The surface covered by the binder was a patch of beta strands and neighboring loops on a MoaD/ThiS family protein from a Chloroflexota bacterium. It combined aromatic and aliphatic side chains with exposed backbone, and arginines stood at its edges. The binder, a helical miniprotein of 80 residues, rested its second and third helices against this patch. All complexes described here were computed models, and the binding outcomes were predicted from them rather than measured.

Target sequence: MARVTLYGGLRRLGRASGQEAPGATVRVVLNTLCATNVELARALLDGNGDLRPHVRVLVNGRDIELMRRLDTPLDESDQVAIFPPIAGGGQQYGRGMK

Starting binder sequence: MKEEEGLDEETKKKRWKLAKKIFKKFLKKVRRRLSRKMPPKKARKAFSYLKEIFEEIMEDFPDNPESVEQWMNTIMKAYV

This is the structural model for those sequences.
Amino acid sequence: MARVTLYGGLRRLGRASGQEAPGATVRVVLNTLCATNVELARALLDGNGDLRPHVRVLVNGRDIELMRRLDTPLDESDQVAIFPPIAGGGQQYGRGMK
Amino acid sequence: MKEEEGLDEETKKKRWKLAKKIFKKFLKKVRRRLSRKMPPKKARKAFSYLKEIFEEIMEDFPDNPESVEQWMNTIMKAYV
């Protein structure tokens, strides 16, 4: 079970301090966390169950985009950190006409 | 006999001070880069948001300057 920590505004949606979540991959861990937390699910995942744009997930300080993304394997010694989109970038990748 | 996760108190303090030094250096670097990329009002807002995240990282790695440096560098590259 990897230790998962939420950062920034995500801390208000889940447990602020690290929590353990079962899962052999980042995908399973994220699904486990989101299964019991609808607000977190909406912040992290799109309608297809994929990570929303600009949500960053690090495993032991390394961006999963440089690994196997959601299929990145995890074990009990791994630390997973999840960071929200940072709005300062002014990106429109959120697809919102909102 | 010793698992060394209980590093002696002197070493923990030195590492904590180093981690704080790294944290402050990253804050200055982020502020400078944001000031170059965007108008001052936007830069201050983005800086405040990133500073909060960096503070949270410091809380998780208080005596681990290597982790502080690695995590802050990764976040800076992703967002700055």

At the outset, binder helix 2 ran past target residues Y7, G8, R11, F83 and I86, while helix 3 covered the region around target R56, L58, G61 and F83. Each design was made from the parent sequence, meaning the best binder so far, and was judged against it.

The first design carried E59L+Y79I. Binder E59 had no stable contact with the target, whereas Y79, in helix 3, lay against target R56 and I86 and hydrogen bonded to the backbone of H54 and P84. The pair was expected to reduce affinity. No reliable bound arrangement emerged. Isoleucine has neither the ring nor the hydroxyl of tyrosine, which made position 79 the likelier cause, although the replacements were not tested separately.

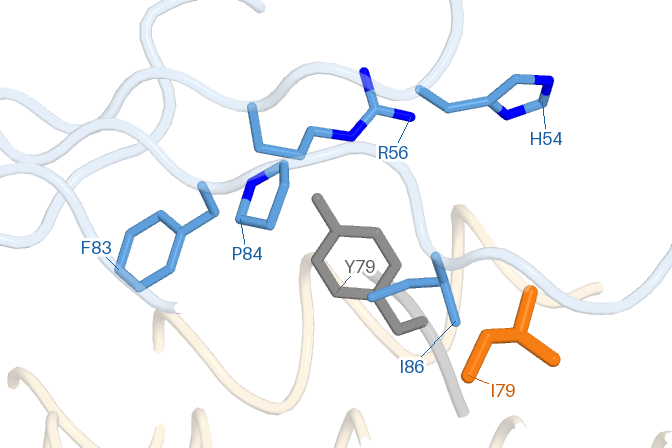
Binder Y79I beside target H54, R56, F83, P84 and I86, with the old side chain in gray, the new one in orange and target residues in blue. Only one of the repeated predictions is pictured each time, with dashes for its possible hydrogen bonds; the text counts only contacts that most of the models share.

L18I altered a leucine in binder helix 1 that made no lasting contact with the target. Predicted affinity stayed about the same, and the replacement was not kept. The isoleucine also stayed out of the interface, so this exchange of similar hydrophobic residues probably had little to act on.

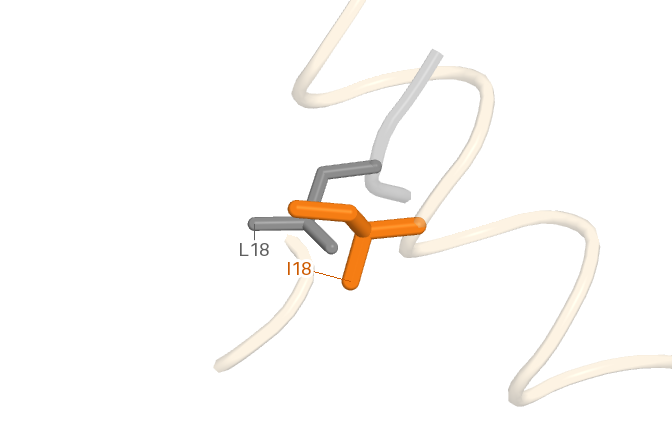
Binder L18I, with no target residue near enough to be drawn.

In helix 3, Q70T replaced a glutamine that leaned on target G61. This design was expected to leave affinity essentially unchanged, so the parent sequence stood. Threonine still met G61, and binder W71 picked up a contact with target Q79. A shorter polar side chain apparently served equally well beside this loop.

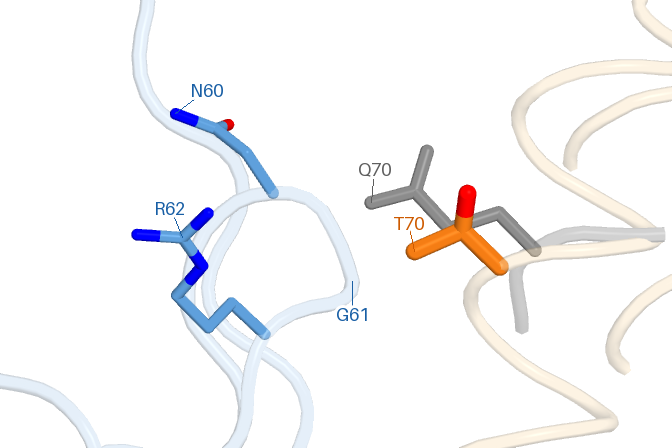
Binder Q70T next to target N60, G61 and R62.

E56K reversed a charge in helix 2. The binder's glutamate had rested against target Y7 and R11, formed a salt bridge with R11 and hydrogen bonded to the backbone of G8. A reduction in affinity was expected, and the variant could not be placed on the target with confidence. Lysine cannot accept a hydrogen bond with its charged amine, and it would probably be repelled by the arginine.

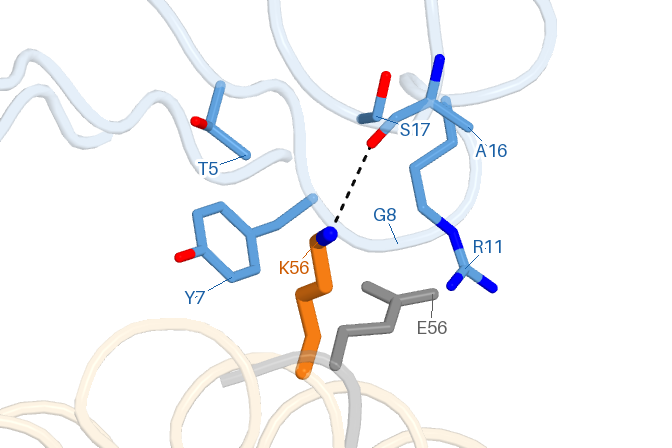
Binder E56K among target T5, Y7, G8, R11, A16 and S17.

One position along, I57S changed a binder isoleucine that sat against target Y7 and F83. The replacement was expected to reduce affinity. Its binding geometry was uncertain, but a small polar serine would plausibly leave those aromatic rings without their hydrophobic cover.

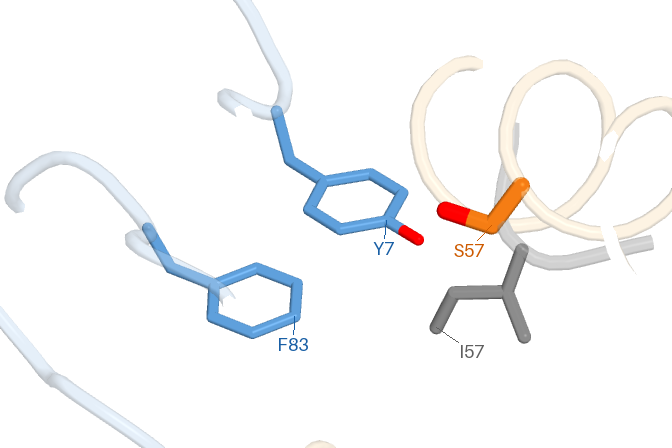
Binder I57S with target Y7 and F83.

E56W+W71H involved both contacting helices. It replaced the glutamate paired with target R11, along with a tryptophan that spread across target Y7, L58, N60, G61, A81 and F83. Affinity was expected to fall, and modeling gave no dependable complex. Tryptophan at 56 could not form the salt bridge, and histidine at 71 offered less nonpolar surface. Either loss, or both, might have been responsible.

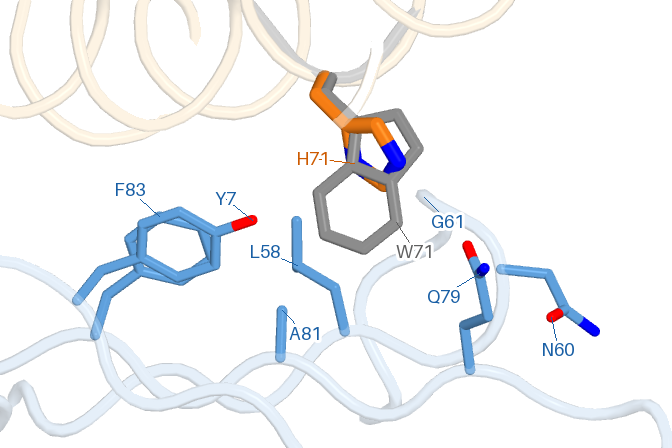
Binder W71H facing target Y7, L58, N60, G61, Q79, A81 and F83.

The next design combined A46E+D60S in helix 2. Binder A46 had no consistent partner, while D60 hydrogen bonded to target Y7. Little change in affinity was expected, and neither replacement was carried forward. E46 reached target I86 and binder T74 gained contact with target D63, but S60 lost hold of Y7. The gains may have offset the loss, or none of these interactions may have mattered much.

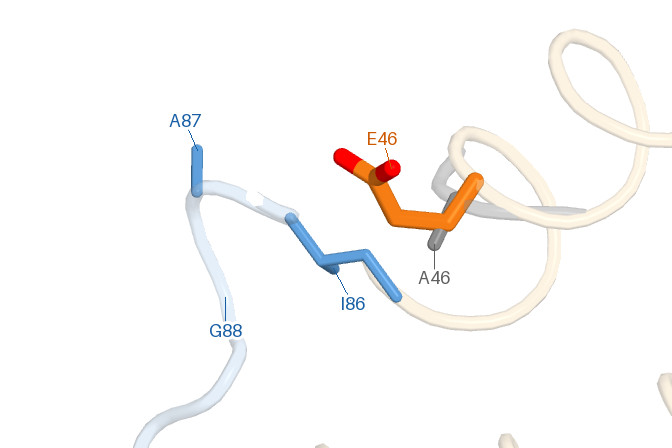
Binder A46E near target I86, A87 and G88.

F61S replaced a phenylalanine in a binder loop that only grazed target Q79. Affinity was expected to be similar to that of the parent sequence, which was retained. The variant's placement was unreliable, however, so contacts could not explain the result, and it offered only weak evidence that the ring was dispensable.

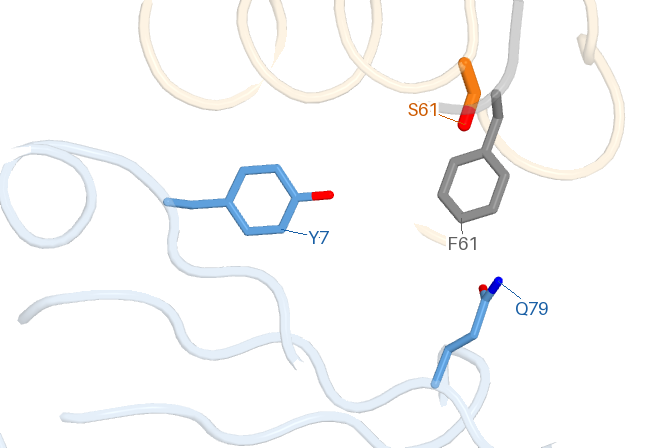
Binder F61S with target Y7 and Q79.

E56R returned to the binder glutamate that engaged target Y7, G8 and R11. Arginine here was expected to reduce affinity, and no convincing binding mode was found. Together with the lysine variant, this suggested that a long polar side chain was not enough, and that the sign of the charge facing target R11 mattered.

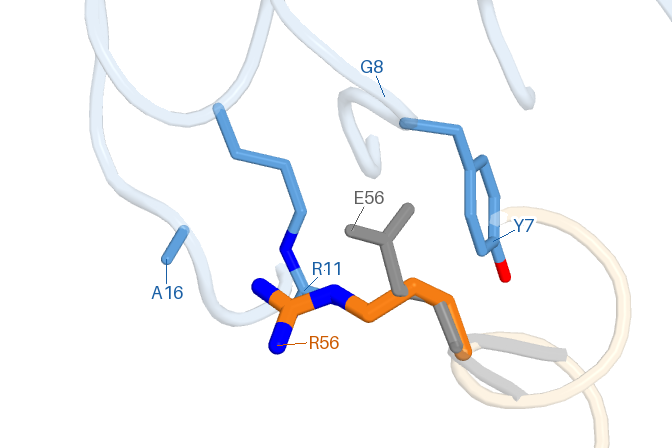
Binder E56R beside target Y7, G8, R11 and A16.

With Y49S, a helix 2 tyrosine lying against target I86 became serine. This replacement was expected to enhance affinity, and the design became the parent sequence. Serine still touched I86, while binder W71 lost its contact with target N60. These contacts did not account for the gain. One possibility was that a smaller residue let the helix settle more comfortably against the target loop bearing I86.

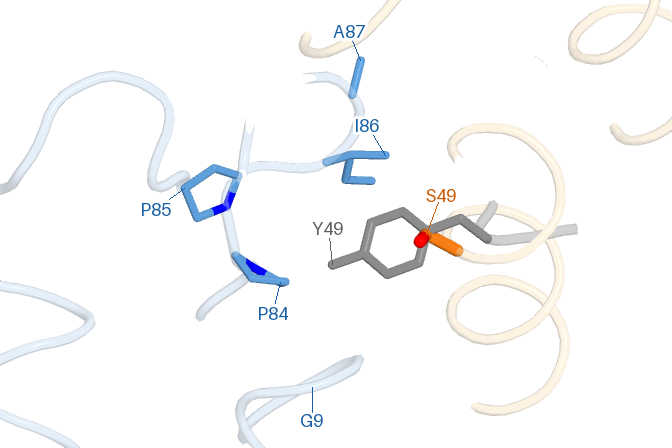
Binder Y49S alongside target G9, P84, P85, I86 and A87.

On that background came E52W+Y79V. Binder E52 had no persistent target contact, while Y79 now lay against target R56, F83 and I86 and hydrogen bonded to the P84 backbone. The design was expected to reduce affinity sharply, and it yielded no trustworthy complex. Like isoleucine earlier, valine lacked the reach and hydroxyl of tyrosine, though the new tryptophan could have shared the blame.

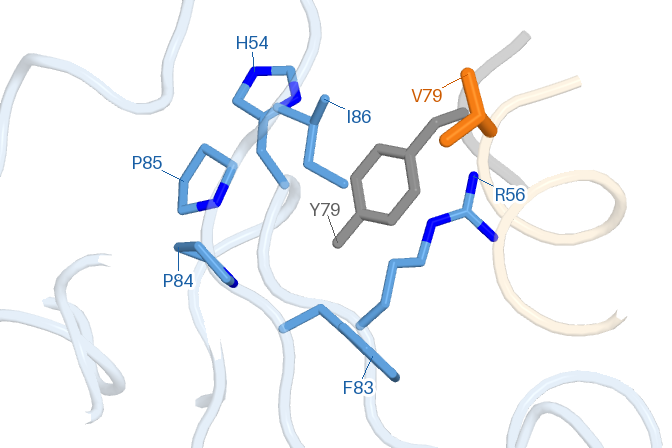
Binder Y79V among target H54, R56, F83, P84, P85 and I86.

E52W+E56D paired the same replacement at noncontacting position 52 with a shortening of the acid that met target Y7, G8 and R11. A large reduction in affinity was expected, with the bound geometry left unresolved. Aspartate kept the charge but may have been too short to reach both R11 and the G8 backbone. Because E52W appeared in both of these steep declines and was never tried alone, that explanation remained tentative.

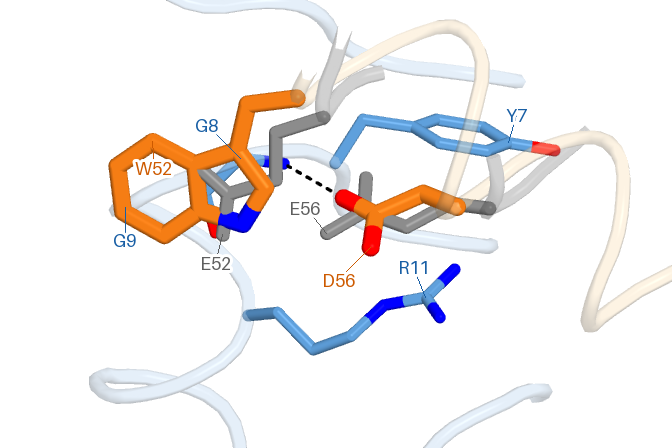
Binder E52W+E56D with target Y7, G8, G9 and R11.

I53N+I57M changed isoleucines a turn apart on helix 2. In the parent sequence, I53 contacted target G8, F83 and P84, and I57 contacted target Y7. Together the replacements were expected to reduce affinity greatly. No new contacts could be assigned with confidence. Burying a polar asparagine against phenylalanine and proline was probably costly, although the more flexible methionine may also have contributed.

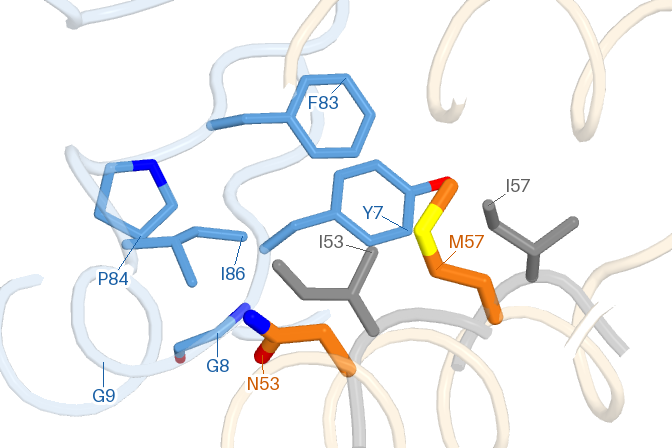
Binder I53N+I57M opposite target Y7, G8, G9, F83, P84 and I86.

In D60E+I75L, the affected binder residues were the aspartate hydrogen bonded to target Y7 and a helix 3 isoleucine resting on target F83. The combination was expected to enhance affinity, and both replacements joined Y49S in the parent sequence. E60 only brushed Y7, and L75 kept the F83 contact, so the interface offered no obvious explanation. Glutamate and leucine generally favor helices more than aspartate and isoleucine do, which may have helped, but neither could be credited alone.

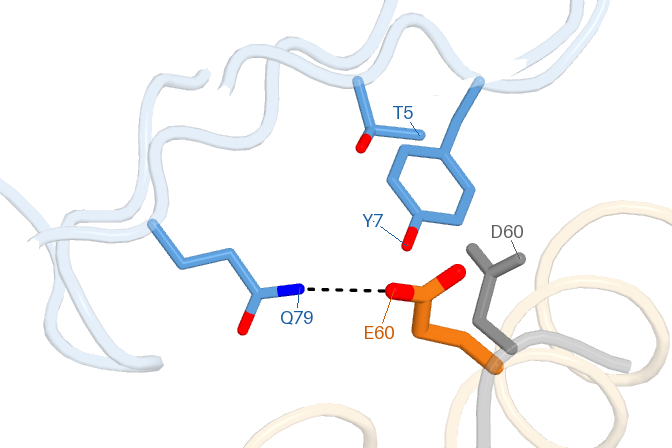
Binder D60E near target T5, Y7 and Q79.

A46L enlarged a binder alanine that by now lightly touched target I86 and A87. Leucine was expected to reduce affinity and was not kept. It did make fuller contact with I86, a reminder that added contact need not improve a design. Since glutamate had been tolerated here alongside D60S in an earlier parent sequence, size alone was an unconvincing explanation, and the cause stayed unclear.

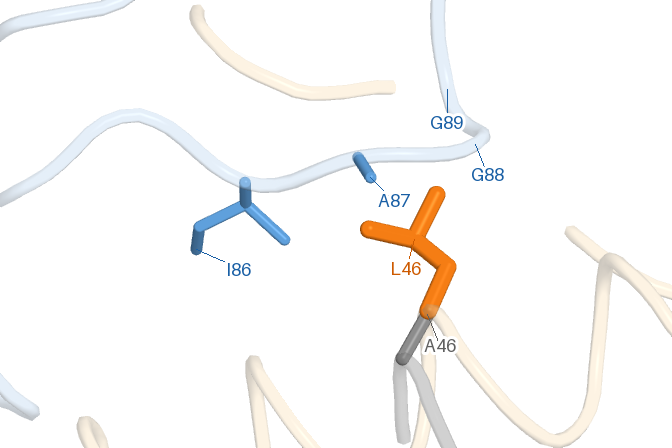
Binder A46L beside target I86, A87, G88 and G89.

A46K+Y79M replaced that same alanine near target I86 and A87, together with the tyrosine that contacted target R56 and I86 and bonded to the P84 backbone. Expected affinity dropped steeply, and the binder had no well-defined position on the target. Methionine could supply hydrophobic surface but no ring or hydroxyl. Every design lacking binder Y79 had fared worse, which pointed to the tyrosine, though each had also carried another replacement.

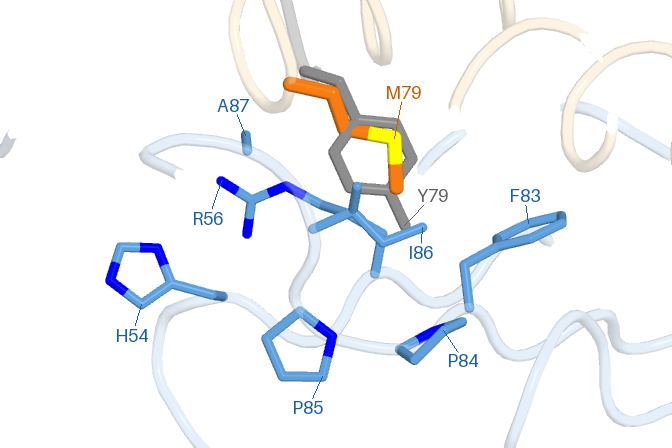
Binder Y79M among target H54, R56, F83, P84, P85, I86 and A87.

I53F put an aromatic ring in place of the helix 2 isoleucine, which at this stage touched target F83 and P84. The replacement was expected to enhance affinity and was adopted. Phenylalanine preserved those contacts and extended to target G8 and I86. The larger nonpolar side chain probably filled the space between these target loops more completely, a reading consistent with the poor result of the design containing asparagine here.

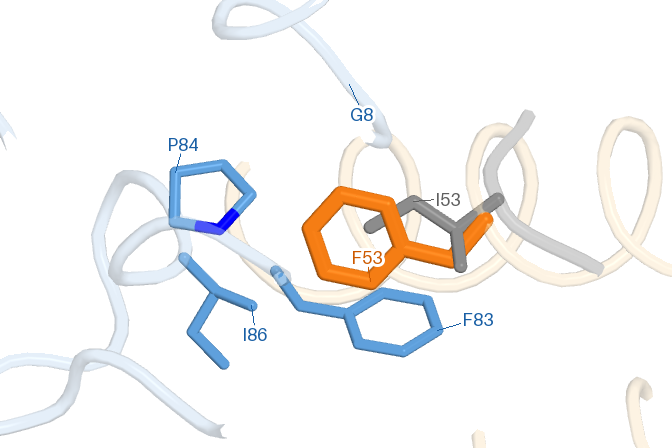
Binder I53F with target G8, F83, P84 and I86.

The best design overall carried Y49S+I53F+D60E+I75L, which together were expected to enhance affinity greatly over the starting binder. Its interface was modeled with confidence.

Final binder sequence: MKEEEGLDEETKKKRWKLAKKIFKKFLKKVRRRLSRKMPPKKARKAFSSLKEFFEEIMEEFPDNPESVEQWMNTLMKAYV

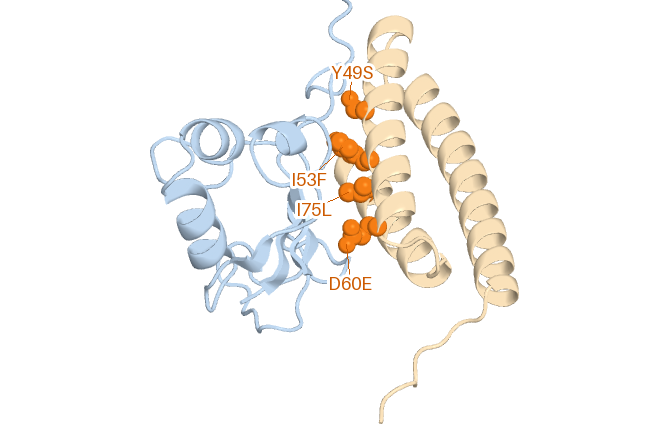
The whole final complex, with the target in pale blue, the binder in pale orange and side chains that differ from the start as orange spheres.

For this target, the predictions favored a hydrophobic center built around its F83. Binder position 53 did best with phenylalanine, joined by leucine at 75 and by W71, which spanned target Y7, L58, G61, A81 and F83. Isoleucine was preferred to serine at binder position 57. Along the target's I86 and A87, the favored arrangement was binder L50 with small residues nearby: serine at 49 and alanine at 46, whose backbone hydrogen bonded to that of A87.

Around this center, the models favored polar groups matched to the target's arginines and exposed backbone. Glutamate at binder position 56 engaged target R11 and G8, and tyrosine at 79 lay against target R56 and I86 while bonding to the backbone of F83 and P84. Binder T74 bonded to the target's G61 backbone, and binder E60 formed a salt bridge with target R3 in the final complex, though neither contribution was isolated. The predictions argued against a positive charge at binder position 56, serine at 57 and leucine at 46. On the less direct evidence of paired replacements, they also discouraged a polar residue at 53, tryptophan at 52, a shorter acid at 56, and giving up W71 or Y79.